Changes to a minibinder against a mycobacterial ATPase

The target is an ATPase from Mycobacterium, or possibly one domain of it.

Target sequence: MSDNAERFAVSRTIAATPAEIFAVLAEPARHRGTQPGDWVRDAIDTAPITGSGQVFAMNMYLTQAGGDYVTYNLVNVFDRDRAIGWMPGQLDSAGNHVAGGWWWRYDLVPNGEHTDVTLTYDWSATPQSFRDQVGGMPPFAEDYLAASLESLEGLVSS

Starting binder sequence: SKQEHKEAVIFFFRMLLWFEEMTVDDPEEAEIIAKMRAIVERLQEIYEAGDPALDDEFEALHDQFQEHYKQVDRMRREAAKRN

Folding the sequences together gives this model.
Amino acid sequence: MSDNAERFAVSRTIAATPAEIFAVLAEPARHRGTQPGDWVRDAIDTAPITGSGQVFAMNMYLTQAGGDYVTYNLVNVFDRDRAIGWMPGQLDSAGNHVAGGWWWRYDLVPNGEHTDVTLTYDWSATPQSFRDQVGGMPPFAEDYLAASLESLEGLVSS
Amino acid sequence: SKQEHKEAVIFFFRMLLWFEEMTVDDPEEAEIIAKMRAIVERLQEIYEAGDPALDDEFEALHDQFQEHYKQVDRMRREAAKRN
């Protein structure tokens, strides 16, 4: 069976150790610097990510609309120095996380004194009704992931 | 352009509202969300009219929607603390 998964995956070799890169990714306060542009802004709570099941919240800005919103990210992958990932979503009236059906994941593989970093964005579980509302998925081209890894490299190198 | 901006605002607000309406289970929130729905419908009318005299109303409603959004967000965050 051929799998045409609805996902992007982009890799970059970064001149930093897996532990150094993981530490940045586990700090929501530093996430703004891991993304290009002005879409992802400050963390609402600067508490570090310490395990799967944790929800962290990021202030977001959509320039074309001049609008602020909040994304609630449920950590679904936490493998110290190897992988970290989360499912963006919202809170329901009871305060429980409801995922939108897409996720981000970083995989870190040692490469000498460098790290091979793969960033994956998957939208395969996004409901059709939401896709109809937003005009399809994903909201960006694959080069957004490449730009994100460049930003991450810049942050860890400084 | 102003019309491209209005279109982007309406699209963005419909996206947010879809999530809030899908996930609401509180009567007080539902009342606020109904106001947000009414705002989006008025913004659509303004966009379709294409009348610059309505630009100030558009921006005031934009601000009102954002305030309602923040209110619902605060209520849900408080609910999360009680869980």
């Amino acid at each position: 069976m051929s799998d045409n998964a609805e996902r992007f995956a982009v890799s970059r070799t970064i001149a930093a150790t897996p532990a150094e890169i993981f530490a940045v990714l586990a700090e929501p306060a530093r996430h703004r610097g891991t993304q290009p542009g002005d879409w992802v802004r400050d963390a609402i709570d600067t508490a570090p990510i310490t395990g799967s099941g944790q929800v962290f919240a990021m202030n977001m800005y959509l320039t074309q609309a001049g609008g602020d919103y909040v994304t609630y990210n449920l950590v679904n992958v936490f493998d110290r120095d190897r992988a970290i990932g989360w499912m963006p979503g919202q809170l329901d009236s009871a305060g429980n996380h409801v995922a939108g059906g897409w996720w981000w994941r970083y995989d870190l593989v040692p490469n000498g004194e460098h790290t091979d970093v793969t960033l994956t964005y998957d939208w395969s579980a996004t409901p059709q009704s939401f896709r109809d509302q937003v005009g399809g998925m994903p909201p960006f081209a694959e080069d957004y992931l490449a730009a994100s890894l460049e930003s991450l490299e810049g942050l860890v190198s400084s | 352009s102003k019309q491209e901006h209005k279109e982007a605002v309406i699209f963005f607000f419909r996206m947010l509202l879809w999530f809030e309406e899908m996930t609401v289970d509180d009567p007080e929130e539902a009342e606020i969300i109904a106001k947000m729905r009414a705002i989006v419908e008025r913004l659509q009318e303004i966009y379709e009219a294409g009348d610059p005299a309505l630009d100030d109303e558009f921006e005031a409603l934009h601000d009102q929607f954002q305030e309602h959004y923040k209110q619902v967000d605060r209520m849900r965050r408080e609910a999360a603390k009680r869980n």

All structures and binding effects described here are computed predictions, and none has been measured.

1. The first variant changes binder Arg76 to Ile and is predicted to bind far less strongly than the incumbent, the starting design. From helix 3, the arginine hydrogen-bonds to the backbone of target Leu91 and lies along Leu91, Asp92 and Ser93. Isoleucine reaches only Leu91, and the binder shifts on the target. The site probably needs arginine's length and its ability to donate a hydrogen bond.

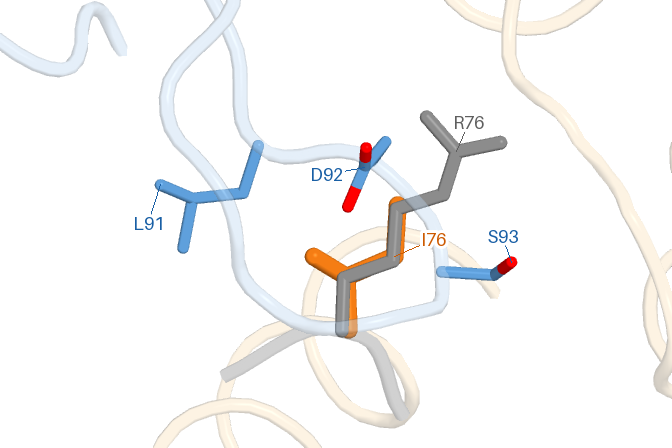
Arg76 to Ile beside target Leu91, Asp92 and Ser93, with the old side chain gray, the new one orange and target residues blue. Dashes in these pictures mark polar contacts in a single prediction; a bond that most other predictions lack is treated as absent in the text.

2. As a result of changing Leu16 to Ser in helix 1, predicted affinity decreases. The leucine rests against target Tyr69, whereas serine makes no lasting contact. A small polar group is presumably a poor substitute for hydrocarbon against that ring.

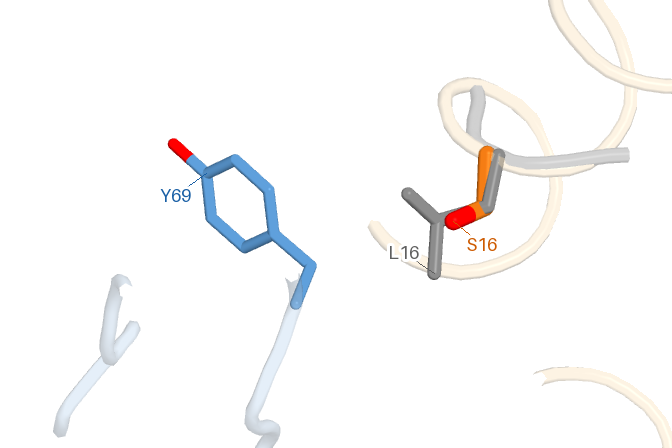
Leu16 to Ser, with target Tyr69.

3. With Phe11 changed to Tyr, the modelled complex forms about as readily. Either ring sits against target Val134, so the hydroxyl seems to add little. Elsewhere, binder Arg37 gains a hydrogen bond to target Gln133, while binder Met15 and Phe19 lose target Val134 and Phe130, respectively. The incumbent stays.

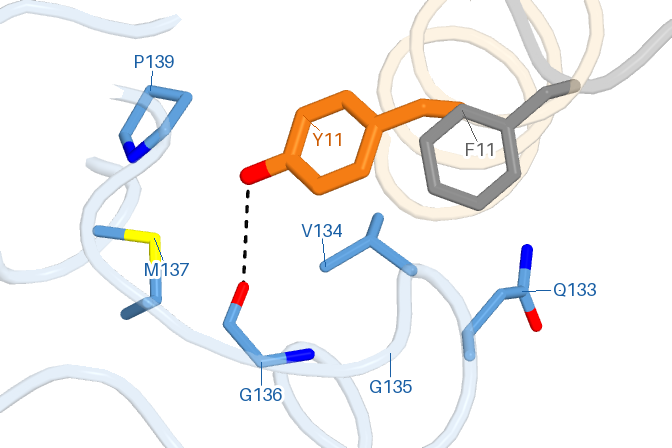
Phe11 to Tyr, near target Gln133, Val134 and Pro139.

4. Next comes Glu29 to Tyr in helix 2, and predicted binding worsens sharply. The glutamate touches and hydrogen-bonds to target Ser93. The variant cannot be placed reliably on the target, so its contacts are unknown. A bulky ring may fit poorly beside this target loop, but that is conjecture.

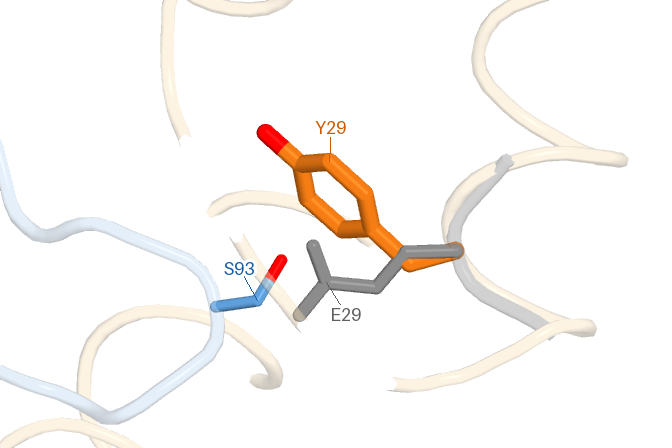
Glu29 to Tyr near target Ser93, with the variant laid onto the earlier design's pose.

5. The variant combining His5 to Phe with Asp25 to Ser is predicted to bind more strongly, and becomes the incumbent. Early in helix 1, phenylalanine gives up histidine's hydrogen bond to the backbone of target Gln64 but stays against Ala65. In the loop after that helix, Ser25 keeps the backbone hydrogen bond to target Ser93, and binder Asp26 adds one. A greasier contact with target Ala65 or a better-seated binder loop could be responsible; the two changes cannot be separated.

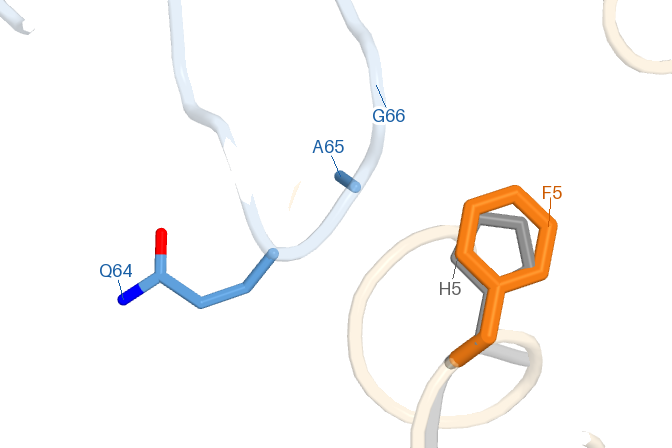
His5 to Phe, beside target Gln64, Ala65 and Gly66.

6. Changing Phe19 to Asn lowers predicted affinity greatly. This helix 1 ring nestles among target Gln90, Gly100, Trp102 and Phe130, and asparagine retains only Gln90. The binder shifts, with its Phe5 and Val9 moving from target Ala65 toward Gln64. The phenylalanine looks like an anchor, filling a partly aromatic site that a small amide cannot.

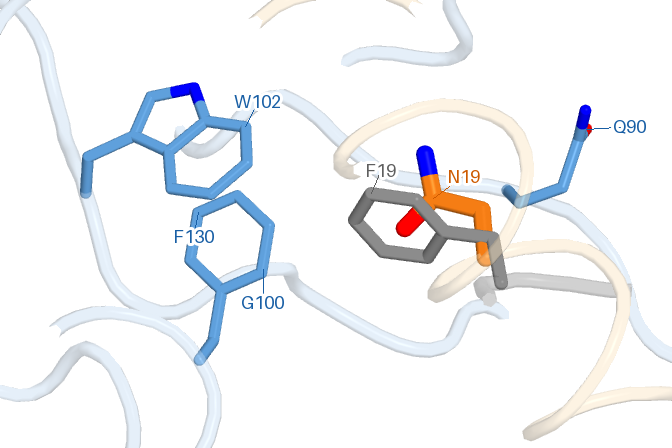
Phe19 to Asn, among target Gln90, Gly100, Trp102 and Phe130.

7. When Thr23 changes to Ile and Val24 to Leu, the complex is expected to form about as readily, so neither is kept. At the end of helix 1, isoleucine preserves the contacts with target Asp92 and Val98, plausibly because it branches like threonine, although the backbone hydrogen bond to Ser93 goes. Leu24, like the valine, only grazes target Ser93, so its extra bulk finds little use.

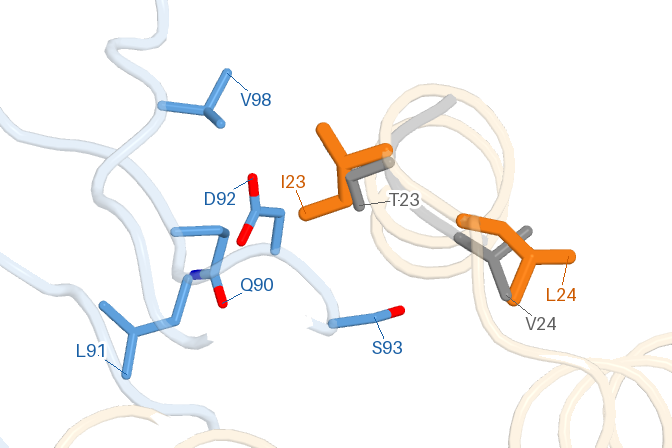
Thr23 to Ile and Val24 to Leu, near target Asp92, Ser93 and Val98.

8. For Ser25 to Pro, predicted binding holds, and the incumbent is unchanged. Proline has no backbone NH to donate, and the hydrogen bond to target Ser93 disappears, along with those from binder Thr23, Asp26 and Glu29. The contacts do not explain why this costs so little, though it suggests that these bonds are dispensable here.

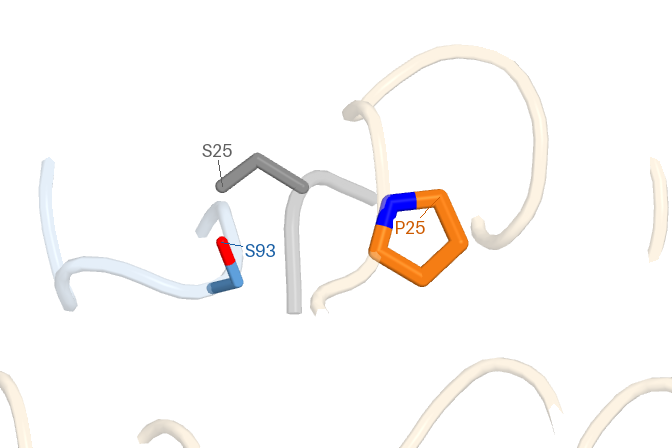
Ser25 to Pro, beside target Ser93.

9. The variant with Val24 to Ser and Ala79 to Val is modelled to bind about as strongly as the incumbent and is not adopted. Ser24 turns a glancing contact with target Ser93 into a hydrogen bond. Late in helix 3, Val79 covers target Gly95 as well as Ala94. Losses elsewhere, including the hydrogen bond from binder Asn83 to target Asn96, may offset these gains.

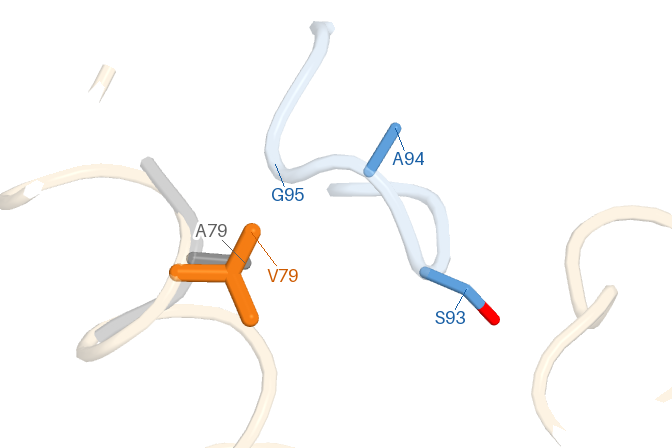
Ala79 to Val, near target Ser93, Ala94 and Gly95.

10. After Phe12 changes to Ile, computed affinity is essentially unchanged, and phenylalanine stays. In helix 1, its ring spans target Leu62, Ala65, Gly67 and Tyr69. Isoleucine keeps Leu62 and Tyr69 and reaches Trp39 in place of the smaller residues. Evidently this hydrophobic patch does not strictly require an aromatic partner.

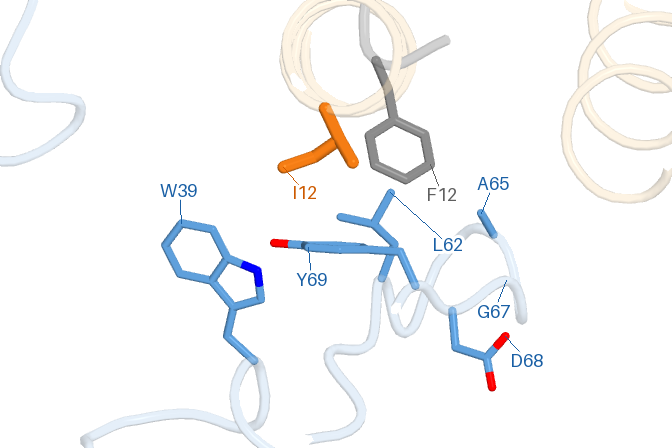
Phe12 to Ile, with target Trp39, Leu62, Ala65, Gly67 and Tyr69.

11. With Val9 changed to Leu, the predicted complex forms about as readily as the incumbent's. Both helix 1 side chains touch target Ala65, and the longer one finds no new partner. Binder His62 loses its hydrogen bond to the backbone of that alanine, at no clear cost. Valine is retained.

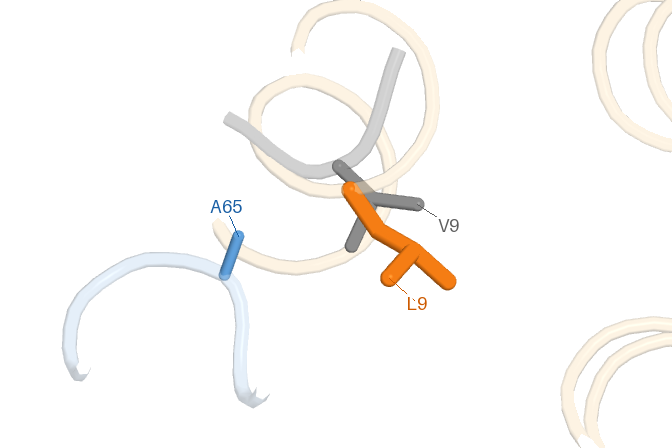
Val9 to Leu, beside target Ala65.

12. The next change is Arg14 to Gly in helix 1, and predicted binding improves, making this variant the incumbent. The arginine only brushes target Gln133, whereas glycine hydrogen-bonds to it through the backbone. Binder Asp26 loses its bond to target Ser93. Glycine usually destabilizes a helix, but removing a long, underused side chain may let this backbone approach the target more favorably.

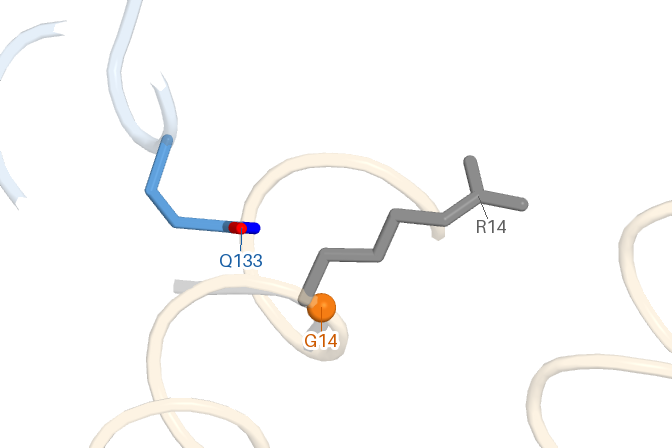
Arg14 to Gly, beside target Gln133.

13. The variant carrying Phe12 to Leu and Arg76 to Met is predicted to bind far less strongly. Unlike the earlier isoleucine, Leu12 has no stable contact with the target patch around Leu62 and Tyr69. Met76 is long but cannot donate arginine's hydrogen bond, and it merely skims target Leu91 and Ser93. Either change could be costly, and the second echoes variant 1.

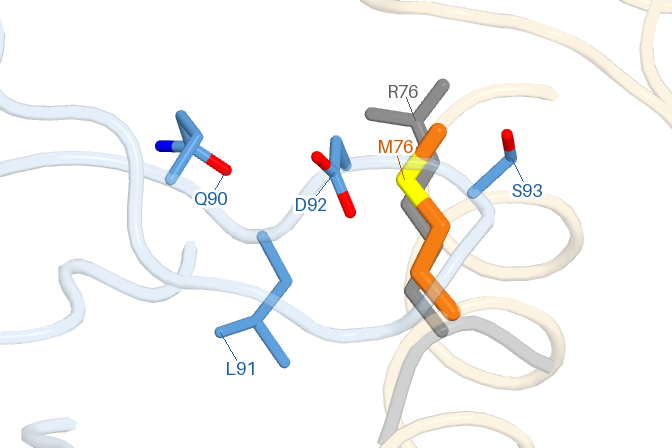
Arg76 to Met, near target Leu91, Asp92 and Ser93.

14. Pairing Phe12 to Leu with Asn83 to Leu causes a large fall in predicted affinity. Leu12 again disengages, and the binder shifts. At the binder's C-terminus, asparagine hydrogen-bonds to target Asn96 and the backbone of Ala94 and Gly95, while leucine can only lean on Gly95 and Asn96. Leu12 is common to this variant and the previous one, which makes it suspect, but it is never tested alone.

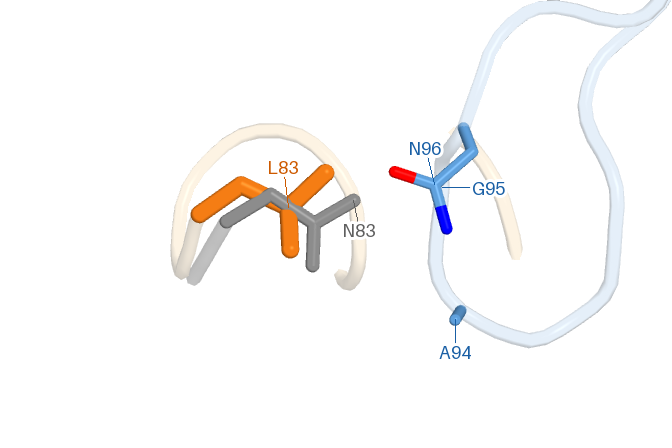
Asn83 to Leu, beside target Ala94, Gly95 and Asn96.

15. With Ala8 changed to Leu and Glu29 to His, the modelled complex forms less readily. Alanine in helix 1 fits against target Gln64 and Ala65; leucine touches only Gln64, and the binder shifts, taking its Phe5 and Val9 off target Ala65. His29 loses the glutamate's hold on target Ser93. Crowding at position 8 is plausible, but either change may be responsible.

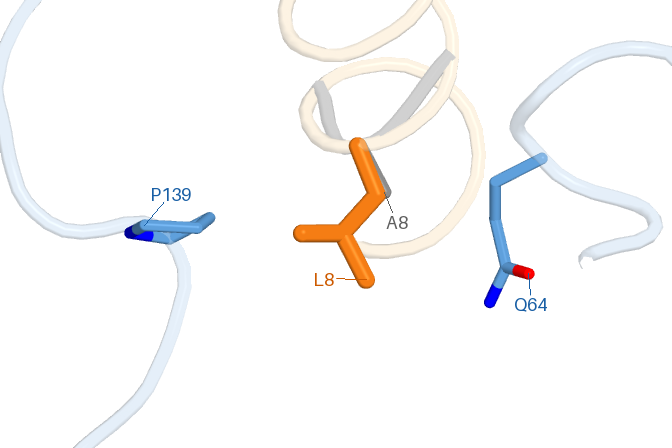
Ala8 to Leu near target Gln64 and Pro139, with the old binder laid onto the new pose.

16. For Gly14 to Gln together with Arg77 to Asp, predicted binding worsens greatly. Gln14 keeps the backbone hydrogen bond to target Gln133, adds a side-chain bond to it and also touches Val134. In helix 3, however, the short, acidic Asp77 loses arginine's hydrogen bond and packing with target Tyr72, and the binder shifts. The local losses point toward position 77, without clearing the glutamine.

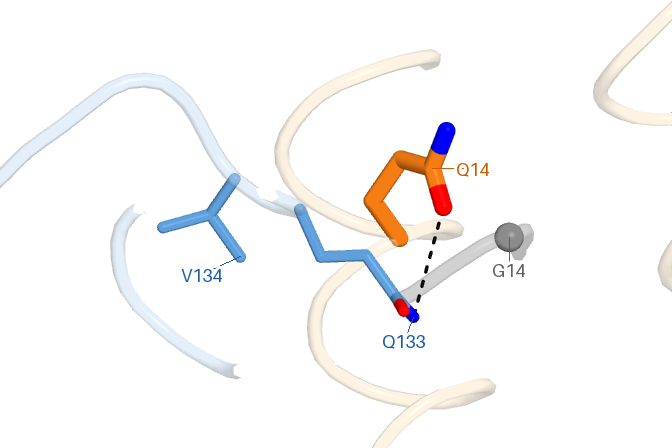
Gly14 to Gln, beside target Gln133 and Val134.

17. The variant with Phe12 to Tyr and Arg76 to Asn is expected to bind far less strongly than the incumbent. Tyr12 keeps the ring's contacts and adds a hydrogen bond to the backbone of target Asp68. Asn76, though polar, seems too short to reach target Leu91 through Ser93 and makes no sustained contact. Given variant 1, losing the arginine is the likelier cause, although the tyrosine's own effect is unknown.

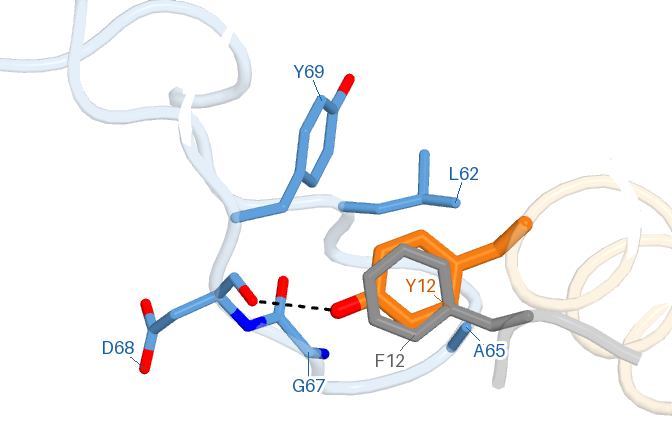
Phe12 to Tyr, with target Leu62, Ala65, Gly67, Asp68 and Tyr69.

The best design is variant 12, which carries His5 to Phe, Asp25 to Ser and Arg14 to Gly. It is predicted to bind far more strongly than the starting design, and its interface is modelled with confidence.

Final binder sequence: SKQEFKEAVIFFFGMLLWFEEMTVSDPEEAEIIAKMRAIVERLQEIYEAGDPALDDEFEALHDQFQEHYKQVDRMRREAAKRN

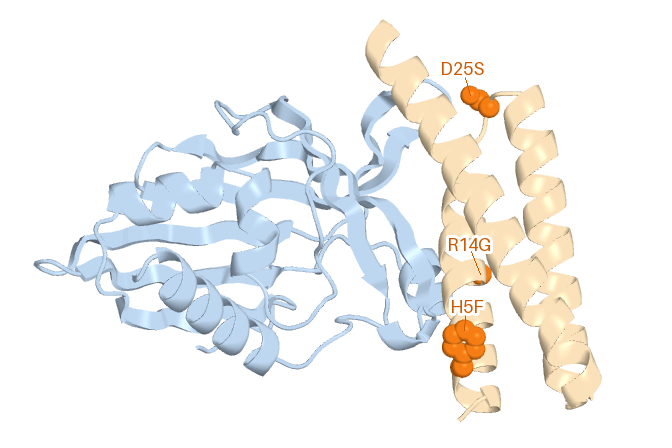
The final complex, with the target pale blue, the binder pale orange and side chains that differ from the start as orange spheres.

For this target, the predictions favor a hydrophobic face on binder helix 1. That means an aromatic ring at position 19 against target Gln90 and Phe130, leucine at 16 against target Tyr69, and phenylalanine or isoleucine at 12 by target Leu62. Small polar residues at 16 and 19 are disfavored, and leucine at 12 is suspect. Glycine is preferred to arginine at 14, opposite target Gln133. Phe5 and Ser25 are supported only as a pair.

On helix 3, the predictions favor a long hydrogen-bond donor, Arg76, reaching the backbone of target Leu91; every variant that replaces it fares much worse. Glu29 in helix 2, beside target Ser93, is also worth keeping, and tyrosine there is best avoided. Binder Arg77 against target Tyr72, a small Ala8 and a polar Asn83 are sensible to retain, though that evidence comes only from paired changes. Binder positions 9, 11, 23, 24, 25 and 79 tolerate the changes tried, and extra bulk or an added hydrogen bond is no guarantee of better predicted binding.